Designing a minibinder against anthranilate synthase component 2

The target is anthranilate synthase component 2 from Cyclobacteriaceae, or possibly one domain of it: MLLLIDNFDSFSHILADLIRQTGEELCVVRNDASLEEIEKIFFKGLILSPGPGIPRDAGNLLSVFEKFYKRVPVLGVCLGHQAIGEFFGAELVKNRVPTHGKVHLVRKTQPHFFTENLTDQFQVTRYHSLQLQNVPDCLEVILETESGEIMGMAHKTLPILGIQYHPEAYLTEYGLELVKNWVKMLDS

The starting design is a 94-residue minibinder: NHDARIVIAGIRYALDAEEKDIAEYKAMGGDVTELKKLFAIIKAKQLGLIDILENNDLTKKQIKEIMEESVRLNNPFDDMLEKVQDGIEEAARQ

Here is the predicted structure of the unmutated complex.
Amino acid sequence: MLLLIDNFDSFSHILADLIRQTGEELCVVRNDASLEEIEKIFFKGLILSPGPGIPRDAGNLLSVFEKFYKRVPVLGVCLGHQAIGEFFGAELVKNRVPTHGKVHLVRKTQPHFFTENLTDQFQVTRYHSLQLQNVPDCLEVILETESGEIMGMAHKTLPILGIQYHPEAYLTEYGLELVKNWVKMLDS
Amino acid sequence: NHDARIVIAGIRYALDAEEKDIAEYKAMGGDVTELKKLFAIIKAKQLGLIDILENNDLTKKQIKEIMEESVRLNNPFDDMLEKVQDGIEEAARQ
């Protein structure tokens, strides 16, 4: 069973449906659930949803990540990706102009397990006004736009994947394949 | 139709975000007069696409084409939002 922390995102039900297509059971809790409540739930993987604002204002999001990131694989999407990066010391910066439903190409910046069965370039859908810059040495960038905006990153030693774009969006390519690659880490 | 519902959700999300952008840029001192006029035109066209998605049996190809058209309809909004941002930055330098 996987646990999804819902940060009150308009797309949370679509993301949940994408995750269920992997065959994994999913428990959804909001970011205002206490750590005590969450610790009573058995889960083998943690997913951090998109959401409004910044990670520090998203209820218990950062506290949940801090508690579990060494215990289970983690997937962060949009706000969740930003929370992972910022927790490890990346900078969260405002885009000059926000991106709402734009379709852009991303490219692989290096070979990686999470992207091994994807093409070198593919189309993604972006819904964000903030982005990460200056990732620390413990994180590695695996996907970027042509302009060098970070779209995907992984922790070098822990099974943690962050993506800035929305894998659940209709025009995003390889949404399910990427999540399936992350799900493979549950059994490692 | 599951695909149509995903596309409708994406269209509505972008419209809500664009409406919030207009309010935020106005609060930052931007001149949003032309942006508001453009948004009204875009919103009417996007609601028309939602109506097509809600009221027709569409193929996956047709649904994809509608979502691609929805993305293209937003391009002028992004271009004009960038011009409003330029104006805010120029005013701050003076």
């Amino acid at each position: 069973m996987l646990l999804l922390i819902d940060n009150f995102d308009s797309f949370s039900h679509i993301l949940a449906d994408l995750i269920r297509q992997t065959g994994e059971e999913l428990c959804v809790v909001r970011n205002d659930a206490s750590l005590e409540e969450i610790e009573k739930i058995f889960f083998k993987g943690l997913i951090l949803s998109p959401g409004p604002g910044i990670p520090r204002d998203a209820g218990n999001l950062l506290s949940v990540f801090e508690k579990f990131y060494k215990r289970v694989p983690v997937l962060g999407v949009c706000l969740g990706h930003q929370a992972i990066g910022e927790f490890f010391g990346a900078e969260l910066v405002k885009n000059r102009v926000p991106t709402h439903g734009k379709v852009h190409l991303v490219r692989k910046t290096q070979p990686h397990f999470f992207t091994e069965n994807l093409t070198d370039q593919f189309q993604v859908t972006r819904y964000h006004s903030l982005q990460l810059q200056n990732v620390p040495d413990c994180l590695e960038v695996i996907l970027e736009t042509e302009s060098g905006e970070i779209m995907g990153m992984a922790h070098k030693t822990l099974p943690i994947l962050g993506i800035q774009y929305h894998p659940e969006a209709y025009l995003t390519e390889y949404g399910l394949e990427l999540v399936k690659n992350w799900v493979k880490m549950l059994d490692s | 139709n599951h695909d149509a519902r995903i596309v409708i959700a994406g269209i509505r999300y972008a419209l809500d975000a664009e409406e919030k952008d207009i309010a935020e840029y106005k609060a930052m001192g931007g001149d949003v007069t032309e942006l508001k006029k453009l948004f009204a035109i875009i919103k009417a066209k996007q609601l028309g696409l939602i109506d097509i998605l809600e009221n027709n049996d569409l193929t996956k190809k047709q649904i994809k084409e509608i979502m691609e058209e929805s993305v293209r309809l937003n391009n002028p909004f992004d271009d004009m939002l960038e011009k409003v941002q330029d104006g805010i930055e120029e005013a701050a330098r003076q």

Every structure and outcome here reflects how a prediction model sees the interface, and none comes from a lab measurement.

The first step makes the replacements Y13→E/D21→E/E82→Q in the binder, and the result ranks lower than the starting design, which remains the reference. In helix 1, E13 still lies against the target's F11 and Y127 and hydrogen-bonds to its S10, while E21 touches the target's P98 and H100 without the aspartate's hydrogen bond. In helix 3, the uncharged Q82 gives up a salt bridge to the target's R96. The lost polar contacts may matter, but their effects cannot be separated.

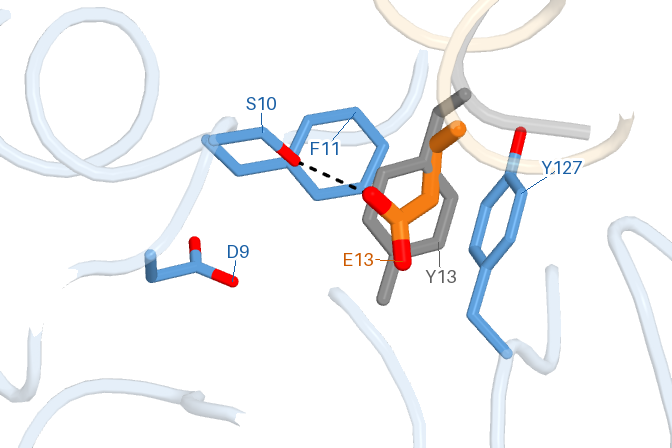
Y13→E beside the target's D9, S10, F11 and Y127, with the old side chain in gray, the new one in orange and target residues in blue. Here and below, any dashes link polar atoms that lie close in one sampled model; the text follows the consensus of the predictions, so the two can differ.

The calculation strongly disfavors the next step, D21→N/V71→W/Q85→W. The model cannot place this binder with confidence, so there are no new contacts to read. In the reference, V71 rests on the target's V103 and Q85 on its R96 and V97. Tryptophan may be too bulky at either site, though the change at 21 could also contribute.

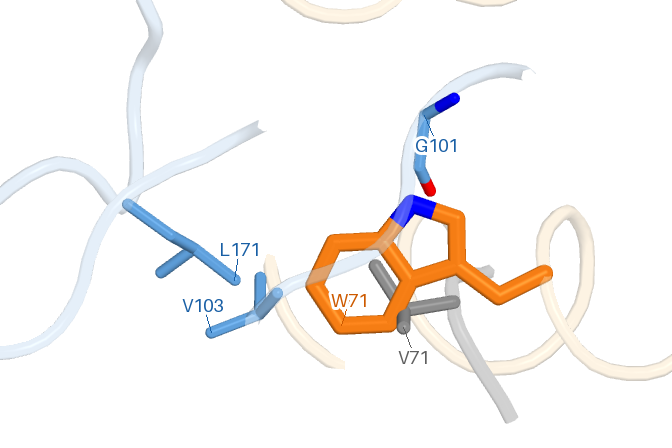
V71→W with the target's G101, V103 and L171.

With K60→G/N74→Q/E89→K, all in helix 3, the design ranks lower. Position 60 only grazes the target's Y170 before and after, and the longer Q74 reaches the backbone of the target's H100 to make a hydrogen bond. Reversing the charge at 89 removes a salt bridge to the target's R96, and the binder's D3 loses its hydrogen bond to Y170. Glycine could also weaken the helix, so there are several possible causes.

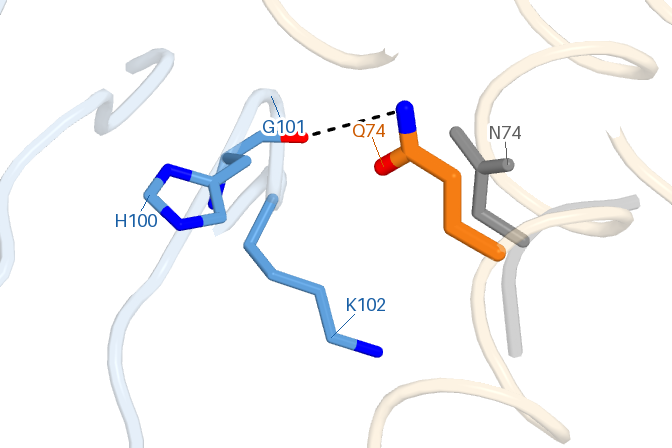
N74→Q with the target's H100, G101 and K102.

Y25→I, in helix 1, is disfavored by the calculation. The tyrosine lies against the target's P98 and hydrogen-bonds to the backbone of its R96. Isoleucine is shorter, has no hydroxyl and makes no lasting contact. Farther away, the bond from the binder's D3 to the target's Y170 goes too. Since this replacement comes alone, it suggests that tyrosine is useful here in this design.

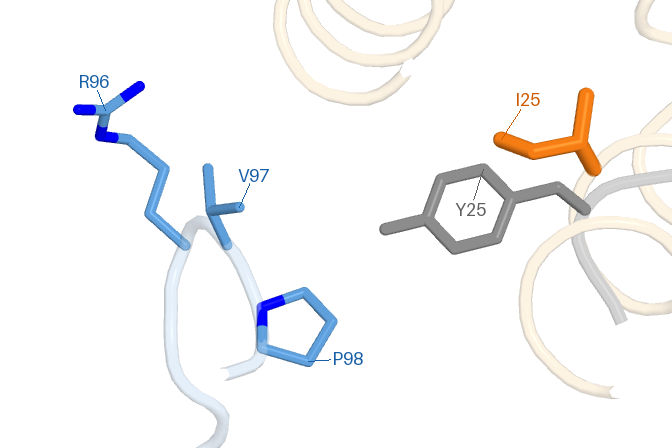
Y25→I with the target's R96, V97 and P98.

A17→G ranks higher and becomes the reference. Alanine at this helix 1 position rests against the target's H100, whereas glycine hydrogen-bonds to that histidine through its backbone. The binder's A9 also gains contact with the target's I14, and Y13 with the target's D9 and H166. Glycine usually costs a helix some stability, but removing the methyl group may let this one settle closer to the target.

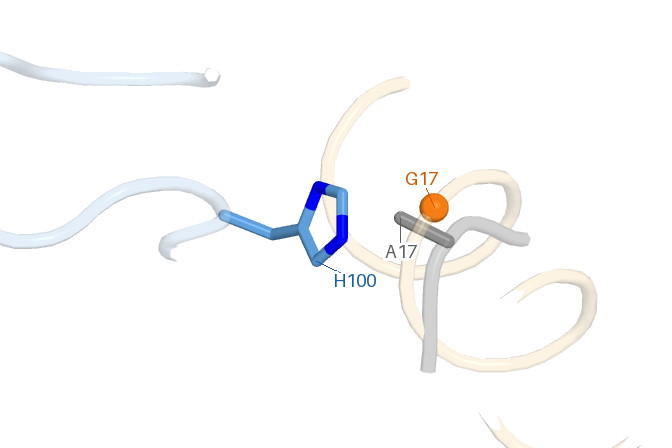
A17→G with the target's H100.

Y13→T/D16→E/Q85→M is disfavored against this new reference. Threonine still touches the target's F11 and Y127 but loses the tyrosine's hydrogen bond to D9 and its contact with H166. E16 finds no steady partner, and M85 lies on the target's R96 as glutamine did. The binder's A9 also comes away from the target's F11 and I14, so a looser fit along helix 1 is a plausible explanation.

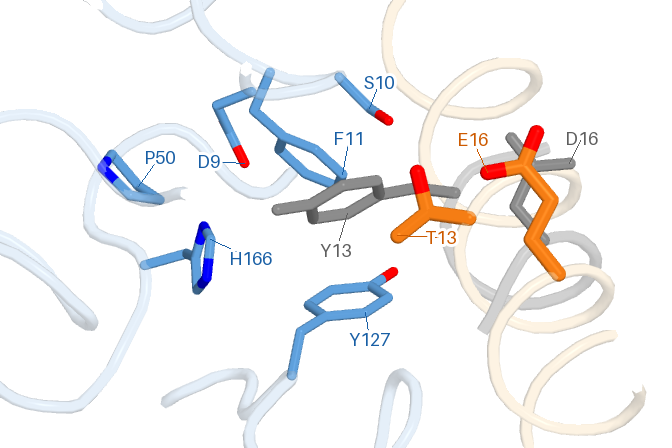
Y13→T and D16→E with the target's D9, S10, F11, P50, Y127 and H166.

The lone replacement V71→A ranks lower. Valine in helix 3 makes a hydrophobic contact with V103 on a strand of the target, while alanine only brushes the nearby G101. The smaller side chain probably leaves that nonpolar spot uncovered.

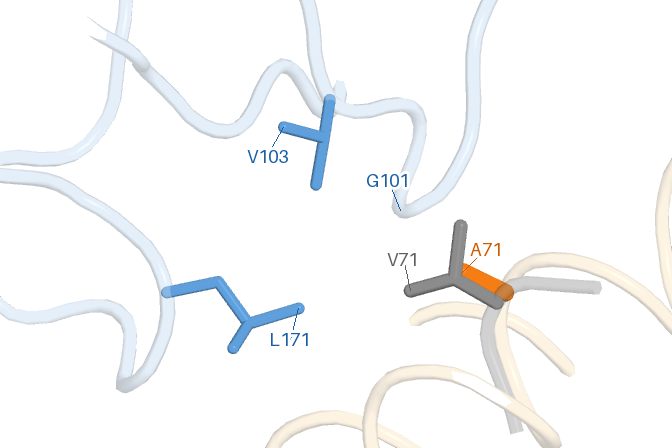
V71→A with the target's G101, V103 and L171.

D21→E, this time on its own, leaves the ranking about level, and the reference keeps aspartate. In this design either acid touches the target's P98 and hydrogen-bonds to its H100. The backbone bond from the binder's G17 to H100 disappears, as does a salt bridge from the binder's E24 to the target's K94. Neither seems essential here.

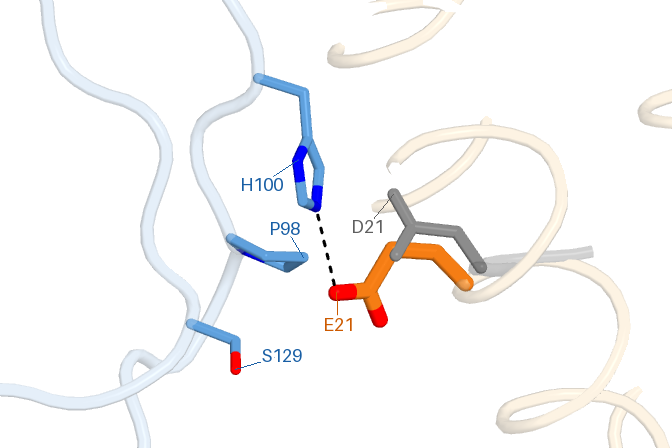
D21→E with the target's P98, H100 and S129.

The calculation favors G10→E/Y13→K/D21→S, and all three replacements pass into the reference. Glycine at 10 hardly reaches the target, but glutamate fits against the target's F11, Y127 and A169 and hydrogen-bonds to Y127 and the backbone of Y170. K13 stays on F11 and Y127, forms a salt bridge with the target's D9 and hydrogen-bonds to its S10. The small S21 keeps the hydrogen bond to H100. Long side chains with charged tips seem to suit this mix of aromatic rings and polar groups, although no single replacement can take the credit.

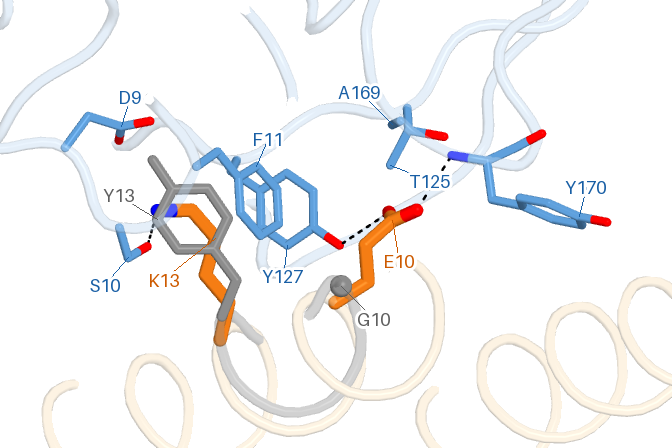
Y13→K and G10→E with the target's D9, S10, F11, T125, Y127, A169 and Y170.

A14→L/S21→G/M67→H ranks far lower. Leucine touches the target's H100 as alanine did, but G21 has no hydroxyl and loses the hydrogen bond to that residue. In helix 3, methionine spans the target's Y170 and L171, whereas the more polar histidine touches only L171. The binder's E10 also stops packing against the target's Y127. Crowding near H100, another glycine in helix 1 and poorer hydrophobic cover could each play a part.

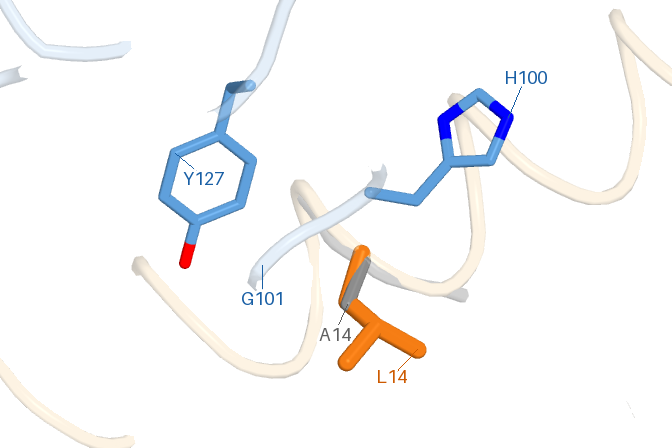
A14→L with the target's H100, G101 and Y127.

Little changes in the ranking with L81→I, so leucine stays. From helix 3, leucine contacts the target's V97 and P98, while isoleucine contacts V97 alone. The contact with P98 appears dispensable when a similar hydrophobic side chain still covers the valine.

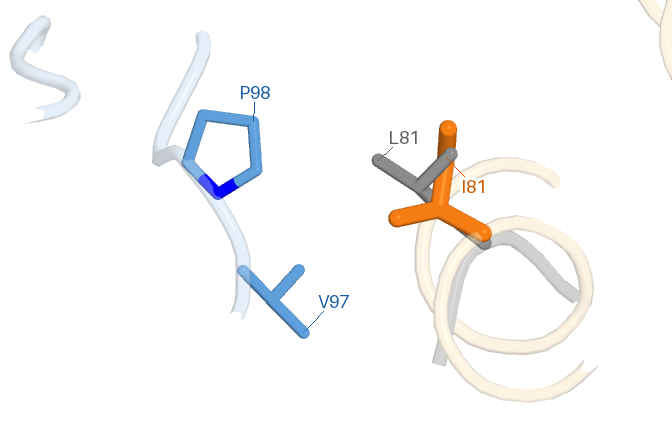
L81→I with the target's V97 and P98.

E10→D comes out about even with the reference and is not carried forward. The shorter acid keeps the contact with the target's A169 and the hydrogen bond to the backbone of Y170. It no longer lies against the target's F11 and Y127, though a backbone hydrogen bond links it to Y127. The binder's R12 now touches F11 and its K13 bonds to the target's H166, which may compensate.

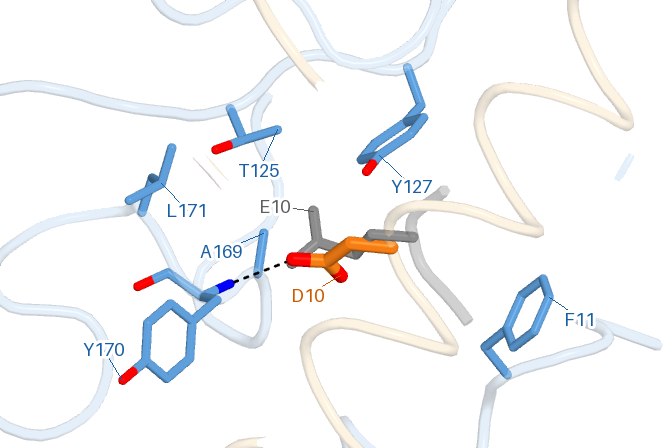
E10→D with the target's F11, T125, Y127, A169, Y170 and L171.

Next comes Y25→D/I63→L/M67→V, which the calculation disfavors. Aspartate at 25, like isoleucine earlier, loses touch with the target's R96 and P98. V67 still meets the target's Y170 and L171, but L63 only grazes Y170, and the binder's K64 contact and D3 hydrogen bond with that tyrosine are gone. The decline could come from either end of the interface.

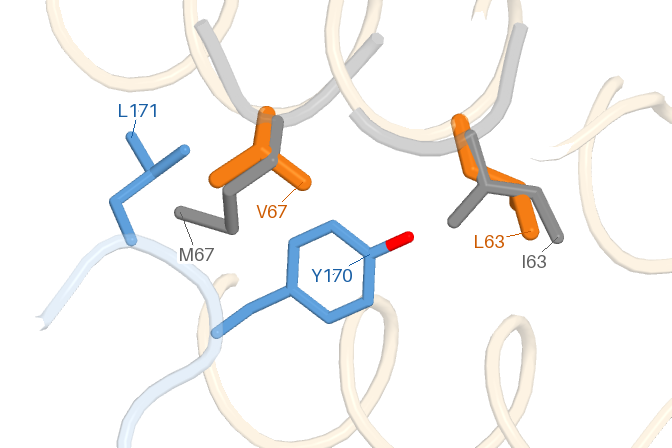
M67→V and I63→L with the target's Y170 and L171.

K13→E/Y25→R/L81→Y ranks about the same, leaving the reference unchanged. E13 loses the salt bridge to the target's D9 but keeps the contacts with its S10, F11 and Y127. R25 trades the tyrosine's contacts for a position near the target's K94, a like charge. Y81 covers the target's V97 and P98, and the binder's N74 and D78 gain contacts with the target's K102 and V97, respectively. Gains along helix 3 may offset the losses, but evidently neither K13 nor Y25 is required in every design.

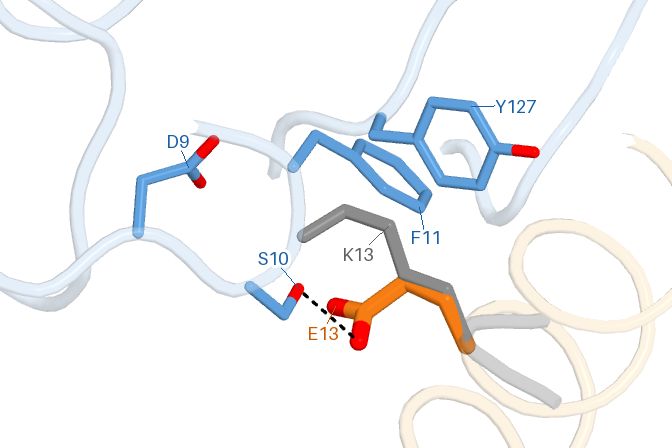
K13→E with the target's D9, S10, F11 and Y127.

The calculation is largely indifferent to K13→R/A14→S/D78→E, and the reference stands. Arginine reproduces lysine's contacts, including the salt bridge to the target's D9, and E78 pairs with the target's K102 as aspartate did. Serine at 14 swaps packing against the target's H100 for a hydrogen bond to its backbone. Sizes and charges change little, which fits the outcome.

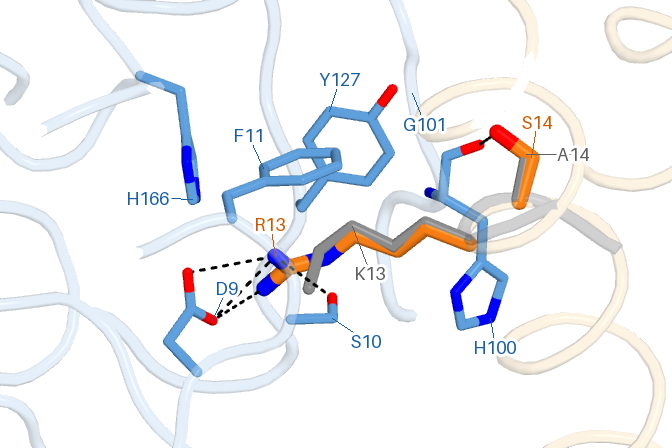
K13→R and A14→S with the target's D9, S10, F11, H100, G101, Y127 and H166.

E18→R/D86→M/E89→L also ranks level and is set aside. In helix 1, R18 keeps the contact with the target's H100 and adds a hydrogen bond to its backbone. The nonpolar M86 and L89 abandon the salt bridges to the target's R96, and the binder's Y25 loses its bond to that residue's backbone. Either these links count for little, as is common for exposed salt bridges, or R18 makes up for them.

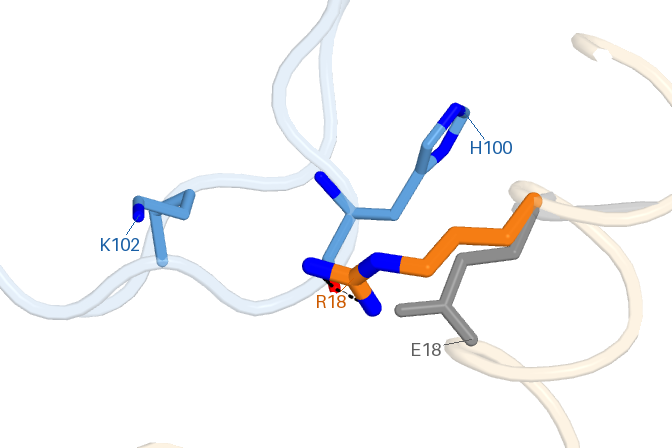
E18→R with the target's H100 and K102.

D78→E by itself makes no appreciable difference, and aspartate is retained. Either acid lies against the target's K102 and forms a salt bridge with it. The flexible lysine can presumably adjust to an extra methylene group in its partner.

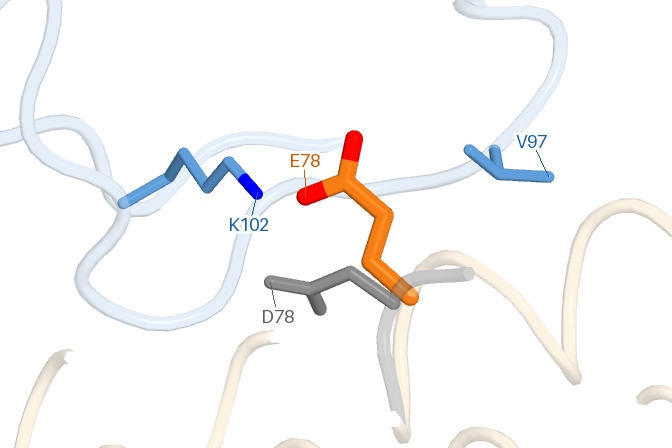
D78→E with the target's V97 and K102.

The best design overall carries G10→E/Y13→K/A17→G/D21→S, all in helix 1. It ranks far higher than the start, and its interface is predicted with confidence.

The final sequence is: NHDARIVIAEIRKALDGEEKSIAEYKAMGGDVTELKKLFAIIKAKQLGLIDILENNDLTKKQIKEIMEESVRLNNPFDDMLEKVQDGIEEAARQ

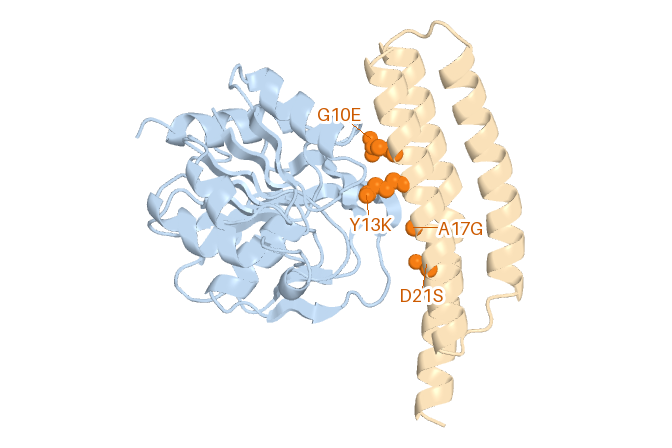
The whole final complex, with the target in pale blue, the binder in pale orange and the side chains that differ from the start as orange spheres.

The predictions favor a binder whose first helix fits closely along the target's F11, Y127 and H100. At binder position 10, glutamate or aspartate can hydrogen-bond to the backbone of the target's Y170. At 13, lysine or arginine covers the aromatic rings and pairs with the target's D9, though glutamate is tolerated in one combination. Near the target's H100, the preferred pattern is glycine at 17, a small residue at 14 and a hydrogen-bonding side chain such as serine at 21. Tyrosine is the best-supported choice at 25, beside the target's R96 and P98.

Along helix 3, the predictions favor keeping the hydrophobic contacts: I63 and M67 at the target's Y170, which the binder's D3, I6 and V7 also meet, V71 on the target's V103, and leucine or a similar residue at 81 on its V97. Either acid serves at 78 opposite the target's K102, while the acids facing R96 look more negotiable. The clearest replacements to avoid are Y25→I and V71→A, each disfavored alone. Tryptophans at 71 and 85, and leucine at 14 with glycine at 21 and histidine at 67, also call for caution, since they appear in the combinations with the steepest predicted declines.